The target is an HTH psq-type domain-containing protein from Vibrio, and the sequence here may be just one domain of it. The binding site is mostly helical, with a few loop residues, and it mixes charged side chains with aromatic ones. The binder is a nanobody.

Target sequence: MLQKRTSGRPASDDKTIFAVYDQAKTYTNVSVAKQNGISLSTVSRFKRIVKNDPDRFQEYMTKEEYAVLKYKKDIKGK

Starting nanobody: QVQLVESGGGLVQAGGSLRLSCAASESIDSFGYMGWFRQAPGPEREFVATIRLKGGIEYYRNSVKGRFTISRDNAKNTVYLQMNNMKPEDTAVYYCAAILPGKKQRLSDVAYWGQGTQVTVSS

Structure prediction before any mutation:
């Protein structure tokens, strides 16, 4: 999978991870877990994956969302 | 003022299919989410499906997952709902909804509604 996979991961995996993060802005982690057929710990892990690597998910973010997460990550990594 | 115009509703037998369209009067790229809510006899509209317009992530109510597919055509400023294997409990007025960027995909955050289109599934 040379040039076809710019992220090195299938797009559906990244979409699923981001969808869980996005839903958790509105619904409880328990509700998100039930809706997606995943564990509560998986919901927490997917949220951390997005927050810790905003560049990976940039195509799903507005400029404003990306800037906020990038800033928070940069401060935390300082 | 943004206008949303729905089409494609009607009568269908159980197991059948319908396709709803919702054309927006401006570029759909200006919204955070677009999609459908529905109202059967009762006090509240219920979530059916939305699409996050940045990146195309699709969200579905559990009871329609695998049967309904939301999609978009940015060039036509239109969002579609393909409804397959329809059931009598899908009978409702379907409302197109648009949610502004930075808002959440919930009923209270819908900024613009379509006029509603009746969908009736006979047994």
């Amino acid at each position: 999978m040379l040039q076809k996979r710019t992220s090195g991961r299938p797009a559906s995996d990244d979409k699923t991870i981001f969808a869980v993060y996005d839903q958790a802005k509105t619904y409880t982690n328990v509700s998100v877990a039930k809706q997606n057929g995943i564990s509560l710990s998986t919901v927490s892990r997917f949220k951390r994956i997005v927050k810790n690597d905003p560049d990976r998910f940039q195509e799903y973010m507005t400029k404003e969302e990306y800037a906020v997460l990038k800033y928070k990550k940069d401060i935390k990594g300082k | 003022q943004v206008q949303l115009v729905e089409s494609g509703g009607g009568l269908v037998q159980a197991g059948g299919s319908l396709r709803l369209s919702c054309a927006a009067s401006e570029s759909i790229d200006s919204f955070g989410y677009m999609g459908w809510f529905r109202q059967a006899p009762g006090p509240e509209r219920e979530f059916v499906a939305t699409i996050r317009l940045k990146g195309g992530i699709e969200y579905y109510r559990n009871s329609v997952k695998g049967r309904f597919t939301i999609s978009r055509d940015n060039a036509k400023n239109t969002v579609y709902l393909q409804m397959n294997n329809m059931k009598p409990e899908d009978t409702a007025v379907y409302y197109c909804a648009a949610i502004l960027p930075g808002k959440k995909q919930r009923l209270s955050d819908v900024a613009y509604w379509g006029q509603g289109t009746q969908v009736t599934v006979s047994s």

Every structure and binding effect below is a computed prediction, and nothing has been measured. Residues are numbered sequentially along each chain, with no antibody numbering scheme. Each step mutates the nanobody and compares it with the parent sequence, the best design up to that point.

We begin with R52G in CDR2. Arg52 forms salt bridges with the target's Asp22 and Glu65, hydrogen bonds to its Tyr60 backbone and rests against Phe18, though the like-charged Lys25 is nearby. With R52G, the binder is predicted to bind far less avidly. The model can no longer place it reliably, presumably because glycine supplies neither the charge nor the reach.

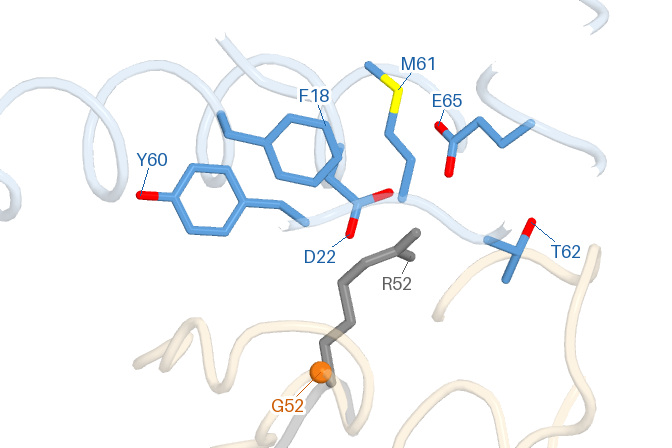
R52G among the target's Phe18, Asp22, Tyr60 and Glu65, with the old side chain in gray, the new one in orange and target residues in blue. Throughout, dashed lines are the polar contacts of just the one model drawn; the text counts only contacts that most of the models share.

Y33H changes a CDR1 tyrosine that hydrogen bonds to the target's Asp22. Assuming the binder acquires it, the complex is expected to be much less stable. No trustworthy binding mode emerges. Histidine can donate a hydrogen bond, but it is probably too short to stand in for tyrosine.

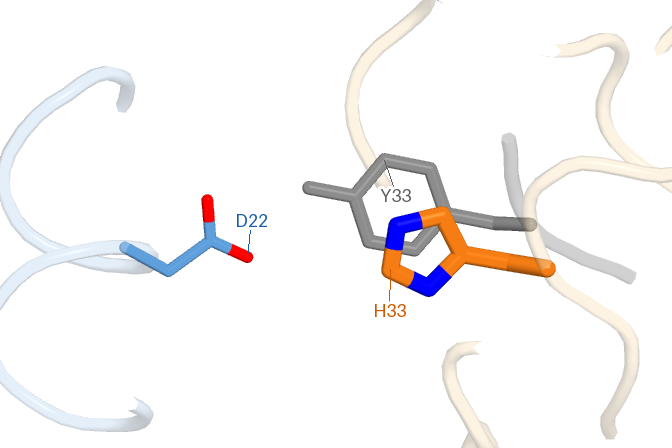
Y33H beside the target's Asp22.

Back in CDR2, I57N replaces an isoleucine nestled among the target's Lys15, Phe18, Ala19 and Tyr60. It yields a binder predicted to grip less firmly than the parent sequence. Asn57 keeps Lys15 and Ala19 but loses both aromatic rings, suggesting that a polar amide suits this greasy patch poorly.

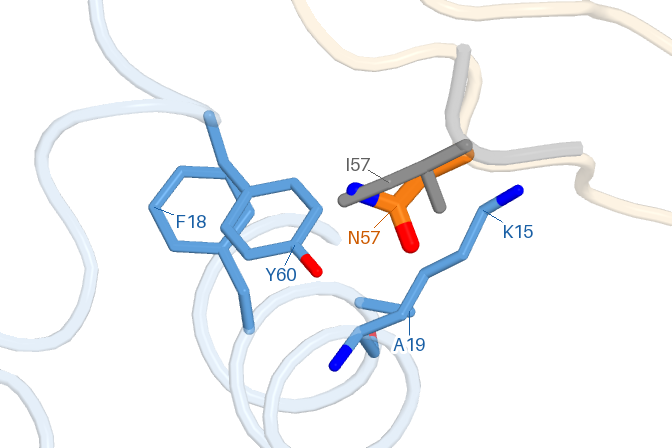
I57N with the target's Lys15, Phe18, Ala19 and Tyr60.

K54W swaps out a CDR2 lysine that lies along the target's Tyr60 and Met61. The substitution reduces predicted affinity. The binder's placement becomes uncertain, perhaps because a broad, rigid ring cannot follow the path of a flexible chain.

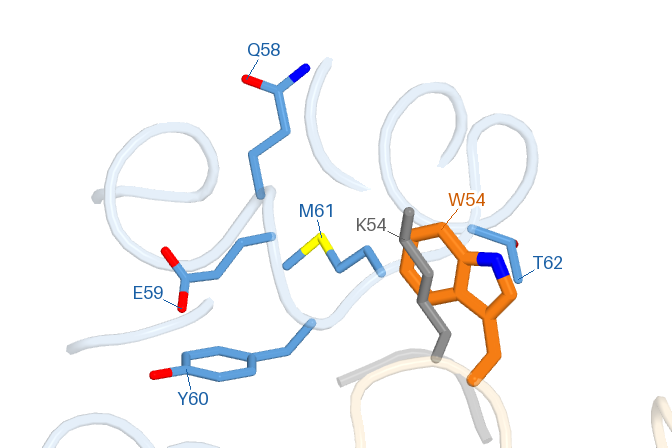
K54W near the target's Tyr60 and Met61.

Y59R alters a CDR2 tyrosine that covers the target's Ala19, Asp22 and Gln23 and hydrogen bonds to Asp22. If it were made, binding is predicted to be severely compromised. The model finds no convincing arrangement. Arginine could pair with aspartate in principle, but the flat ring and precisely placed hydroxyl seem to matter more.

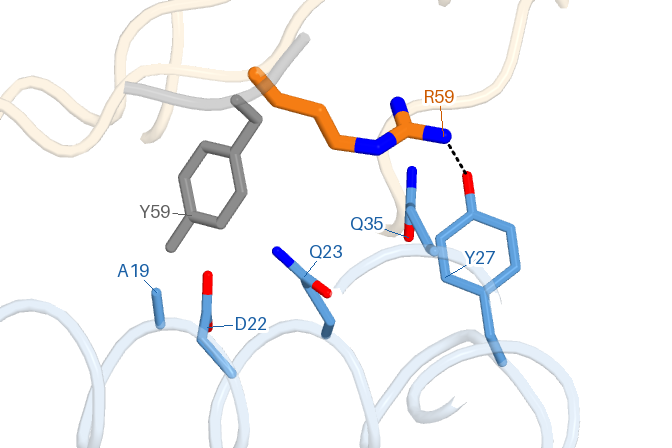
Y59R with the target's Ala19, Asp22 and Gln23.

K54M and G56A come as a pair. Lys54 leans on the target's Tyr60 and Met61, while Gly56 only grazes its Lys15. Together they are expected to be about neutral for binding. Met54 and Ala56 keep the same contacts, which hints that a slender chain can serve at 54 without a charge.

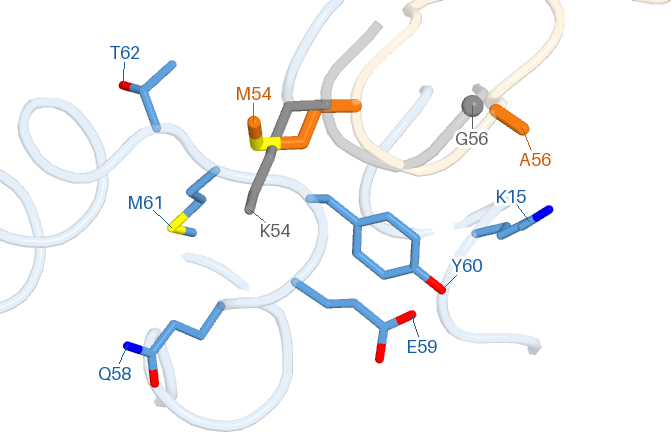
K54M and G56A near the target's Lys15, Tyr60 and Met61.

Y33K and G55S change the tyrosine bonded to the target's Asp22 and a CDR2 glycine that skims its Lys15, Glu59 and Tyr60. With both, the binder is expected to bind far less avidly. It has no dependable placement, and this step alone cannot say which mutation is responsible.

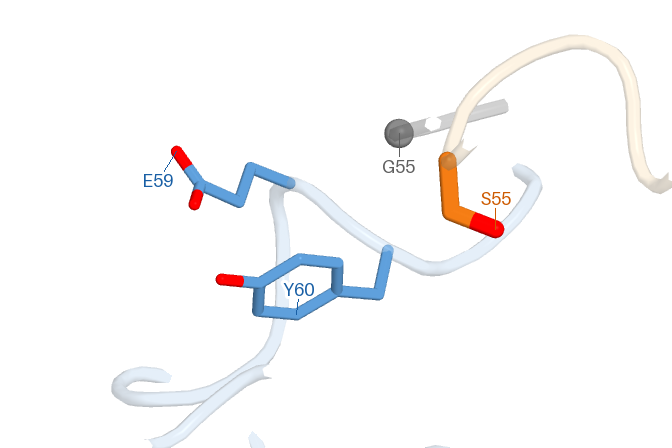
G55S beside the target's Glu59 and Tyr60.

Y33T trades the same tyrosine, with its hydrogen bond to the target's Asp22, for threonine. Assuming the binder acquires it, the complex is predicted to be less stable. The binding mode is again unclear. Threonine has a hydroxyl too, but likely holds it too close to the backbone to reach the aspartate.

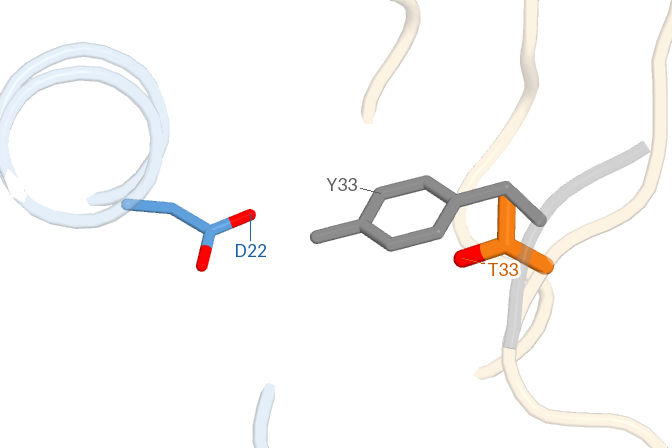
Y33T beside the target's Asp22.

R52V puts valine in place of the arginine bridging the target's Asp22 and Glu65. It yields a binder expected to grip much less firmly. The model cannot settle on a complex, and a short hydrocarbon side chain seems no substitute for a cation between two acids.

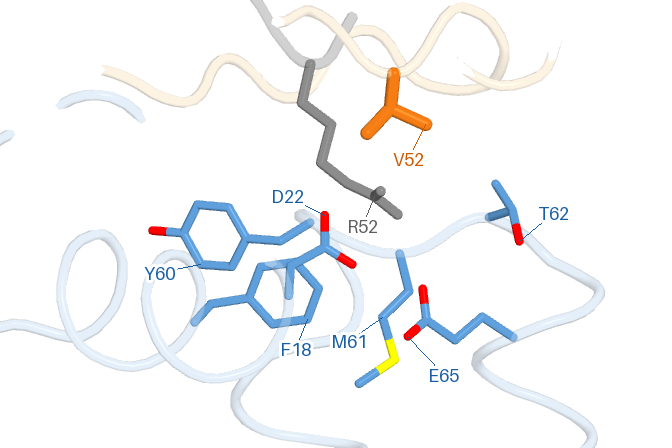
R52V among the target's Phe18, Asp22, Tyr60 and Glu65.

G55T adds a side chain where glycine just brushes the target's Lys15, Glu59 and Tyr60. The substitution sharply reduces predicted affinity. No reliable structure results, and such faint contacts do not explain the loss. The loop may need a backbone shape that glycine adopts easily, or there may be no spare room.

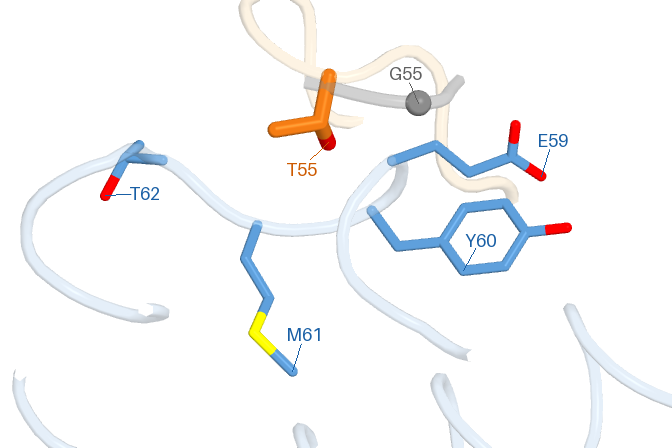
G55T near the target's Glu59, Tyr60 and Met61.

K54R and L107P change the lysine on the target's Tyr60 and Met61 and a CDR3 leucine with no lasting target contact. If both were made, binding would be expected to improve. Arg54 keeps both neighbors and adds a hydrogen bond to the Met61 backbone, while Pro107 stays clear of the target. The binder's Tyr33 now also presses against Asp22, and its Gln105 moves a backbone hydrogen bond from the target's Tyr27 to Thr26. Arginine's new bond is a plausible cause, but proline could help by stiffening CDR3. Both mutations join the parent sequence.

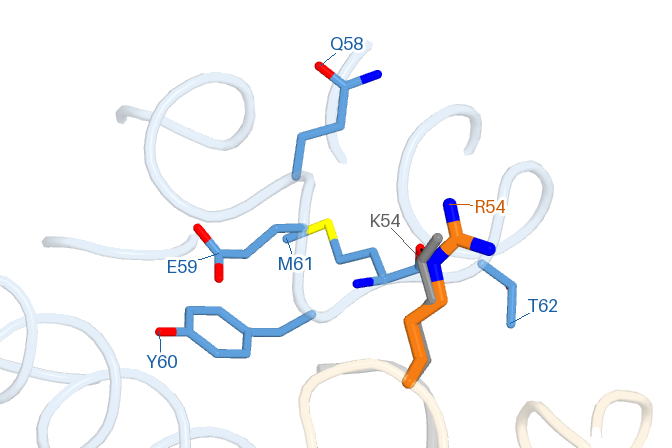
K54R with the target's Tyr60, Met61 and Thr62.

G56L and K104H replace the glycine grazing the target's Lys15 and a CDR3 lysine that lies against Lys25 and Thr26, hydrogen bonding to the Lys25 backbone. The pair is predicted to be detrimental to binding. Leu56 still hardly meets Lys15. His104 retains only the contact with Lys25, and the binder's Gln105 loses its bond to Thr26. CDR3 may have loosened, though either mutation could be at fault.

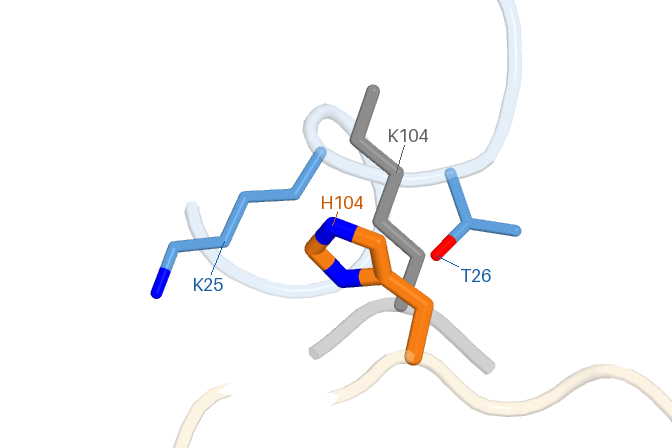
K104H beside the target's Lys25 and Thr26.

I57W and G102L enlarge the isoleucine in the target's Phe18 and Tyr60 patch and a CDR3 glycine with no persistent contact. With these, the binder is predicted to bind far less avidly. Trp57 keeps isoleucine's neighbors and Leu102 reaches the target's Glu65 and Val68, but the whole binder shifts. It gains bonds to the target's Glu59 and Tyr27, yet its Tyr59 slides off Ala19 and Asp22 toward Tyr27, and its Lys65 loses a bond to the target's Gln35. The added bulk seems to push it out of a better fit.

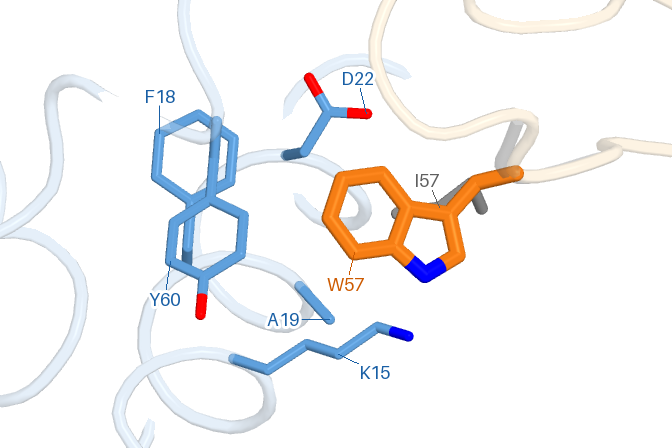
I57W with the target's Lys15, Phe18, Ala19 and Tyr60, the parent binder overlaid on the variant's pose.

I57L moves a single methyl group on the residue sitting among the target's Lys15, Phe18, Ala19 and Tyr60. Assuming the binder acquires it, the modelled complex is less stable. Leu57 loses Ala19, although the binder's Arg54 picks up a bond to the target's Glu59 backbone. Shape apparently matters here as well as hydrophobicity.

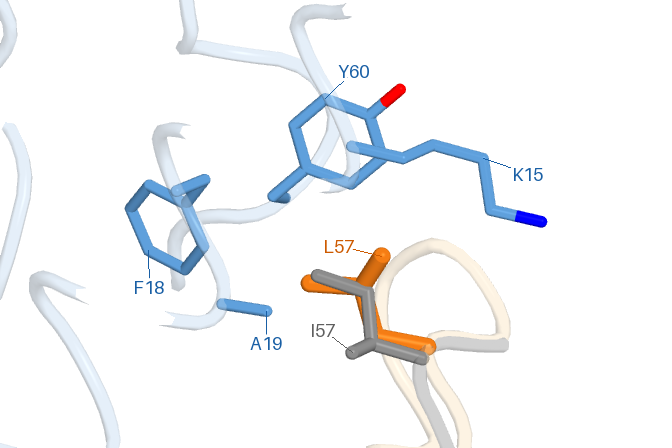
I57L with the target's Lys15, Phe18, Ala19 and Tyr60.

I57W and Q105M change that same isoleucine and the CDR3 glutamine whose backbone bonds to the target's Thr26. They yield a binder predicted to grip much less firmly. Its position on the target is unresolved. Tryptophan is the natural suspect, since it also appeared in the shifted complex, but it has not been tried alone.

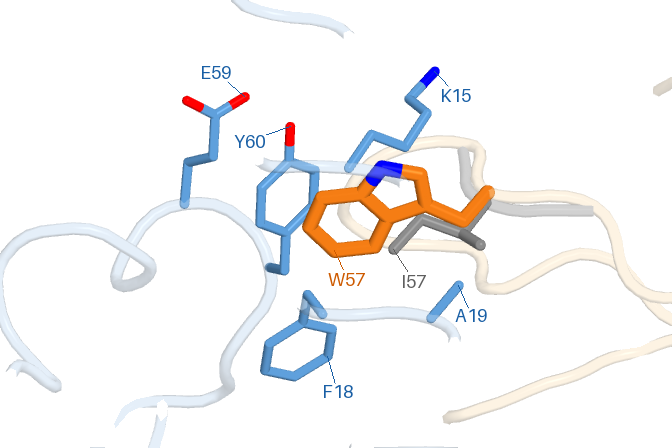
I57W with the target's Lys15, Phe18, Ala19 and Tyr60, the variant overlaid on the parent's pose.

R52A and G56L replace the arginine between the target's Asp22 and Glu65 and the glycine near its Lys15. The substitutions reduce predicted affinity. Ala52 makes no lasting contact and Leu56 only skims Lys15. The binder's Tyr33 draws back from Asp22 and its Gln105 loses the Thr26 bond, while new contacts form with the target's Lys15, Thr26 and Glu59. The missing salt bridges probably outweigh those gains, though leucine may contribute.

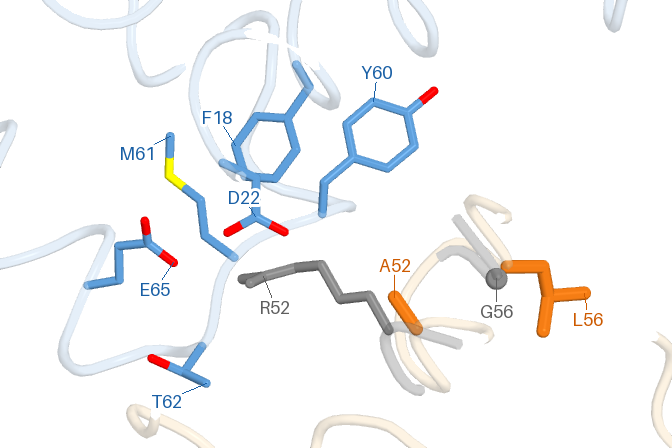
R52A and G56L with the target's Phe18, Asp22, Tyr60 and Glu65.

Q105M on its own changes the glutamine whose backbone bonds to the target's Thr26. If it were made, binding would be expected to improve. Met105 keeps that bond and lays its side chain against the target's Gln23, likely adding a little buried surface. This also points to tryptophan as the trouble in the earlier pairing. Q105M joins the parent sequence.

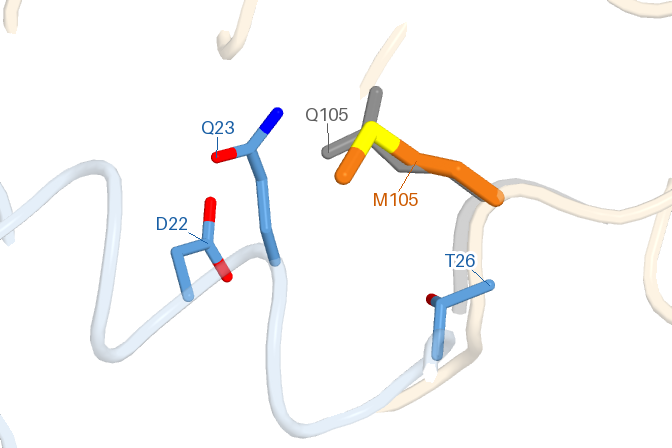
Q105M with the target's Asp22, Gln23 and Thr26.

G55S on its own changes the glycine skimming the target's Lys15, Glu59 and Tyr60. It is predicted to be very detrimental to binding. As with threonine, the model cannot position the binder with confidence. Even a small side chain seems unwelcome, so the earlier loss with Y33K cannot be pinned on the lysine.

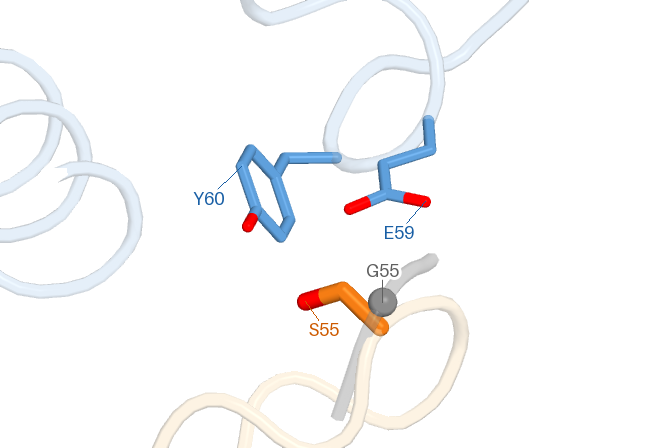
G55S beside the target's Glu59 and Tyr60.

K104G and R106K alter two CDR3 residues. Lys104 bonds to the target's Lys25 backbone and lies against Lys25 and Thr26, while Arg106 now only brushes Thr26. With both, the binder is predicted to bind more avidly. Gly104 gives up nearly all contact, but Lys106 settles against Thr26 and the binder's Pro101 reaches the target's Glu65. Glycine may let the loop reseat, or removing a positive charge near Lys25 may help, but the two mutations' effects cannot be separated. Both are kept.

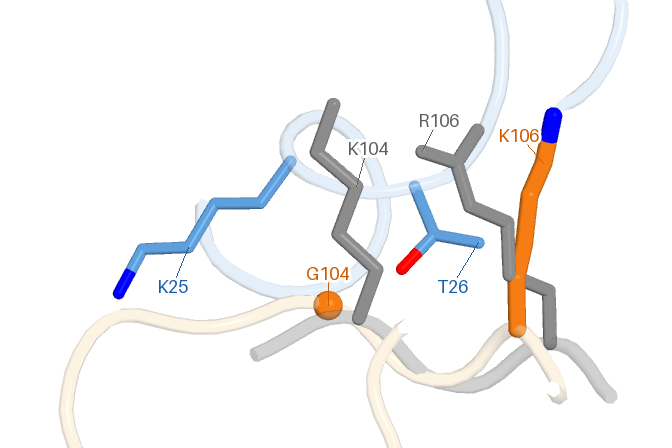
K104G and R106K beside the target's Lys25 and Thr26.

The best design carries K54R, K104G, Q105M, R106K and L107P. It is predicted to bind far better than the starting nanobody, although confidence in its modelled interface is only moderate.

Final nanobody: QVQLVESGGGLVQAGGSLRLSCAASESIDSFGYMGWFRQAPGPEREFVATIRLRGGIEYYRNSVKGRFTISRDNAKNTVYLQMNNMKPEDTAVYYCAAILPGKGMKPSDVAYWGQGTQVTVSS

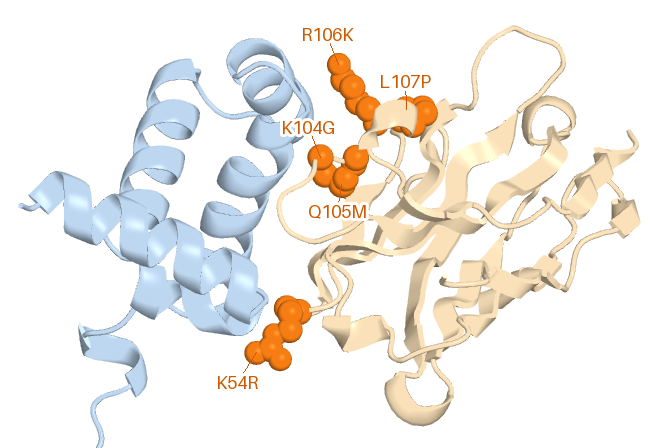
The final complex, with the target in pale blue, the binder in pale orange and side chains that differ from the start as orange spheres.

So what does this target want? The predictions favor a binder built around the target's Asp22, with Tyr33 and Tyr59 hydrogen bonding to it and Arg52 bridging it to Glu65. Binder position 57 does best with isoleucine against the target's Phe18, Ala19 and Tyr60. Position 54 suits a long, flexible side chain along Tyr60 and Met61, with arginine also able to bond to the target's backbone.

CDR3 appears more adaptable. There the predictions favor methionine at 105 against the target's Gln23, with its backbone bonded to Thr26. Gly104 with Lys106, and Pro107 with Arg54, are supported only as pairs. In the final model, the binder's Pro101 and Gly102 also engage the target's Glu65.

The same predictions argue against shortening Arg52, replacing Tyr33 or Tyr59, adding a side chain at 55, putting tryptophan at 54, or making 57 polar, bulkier or differently branched.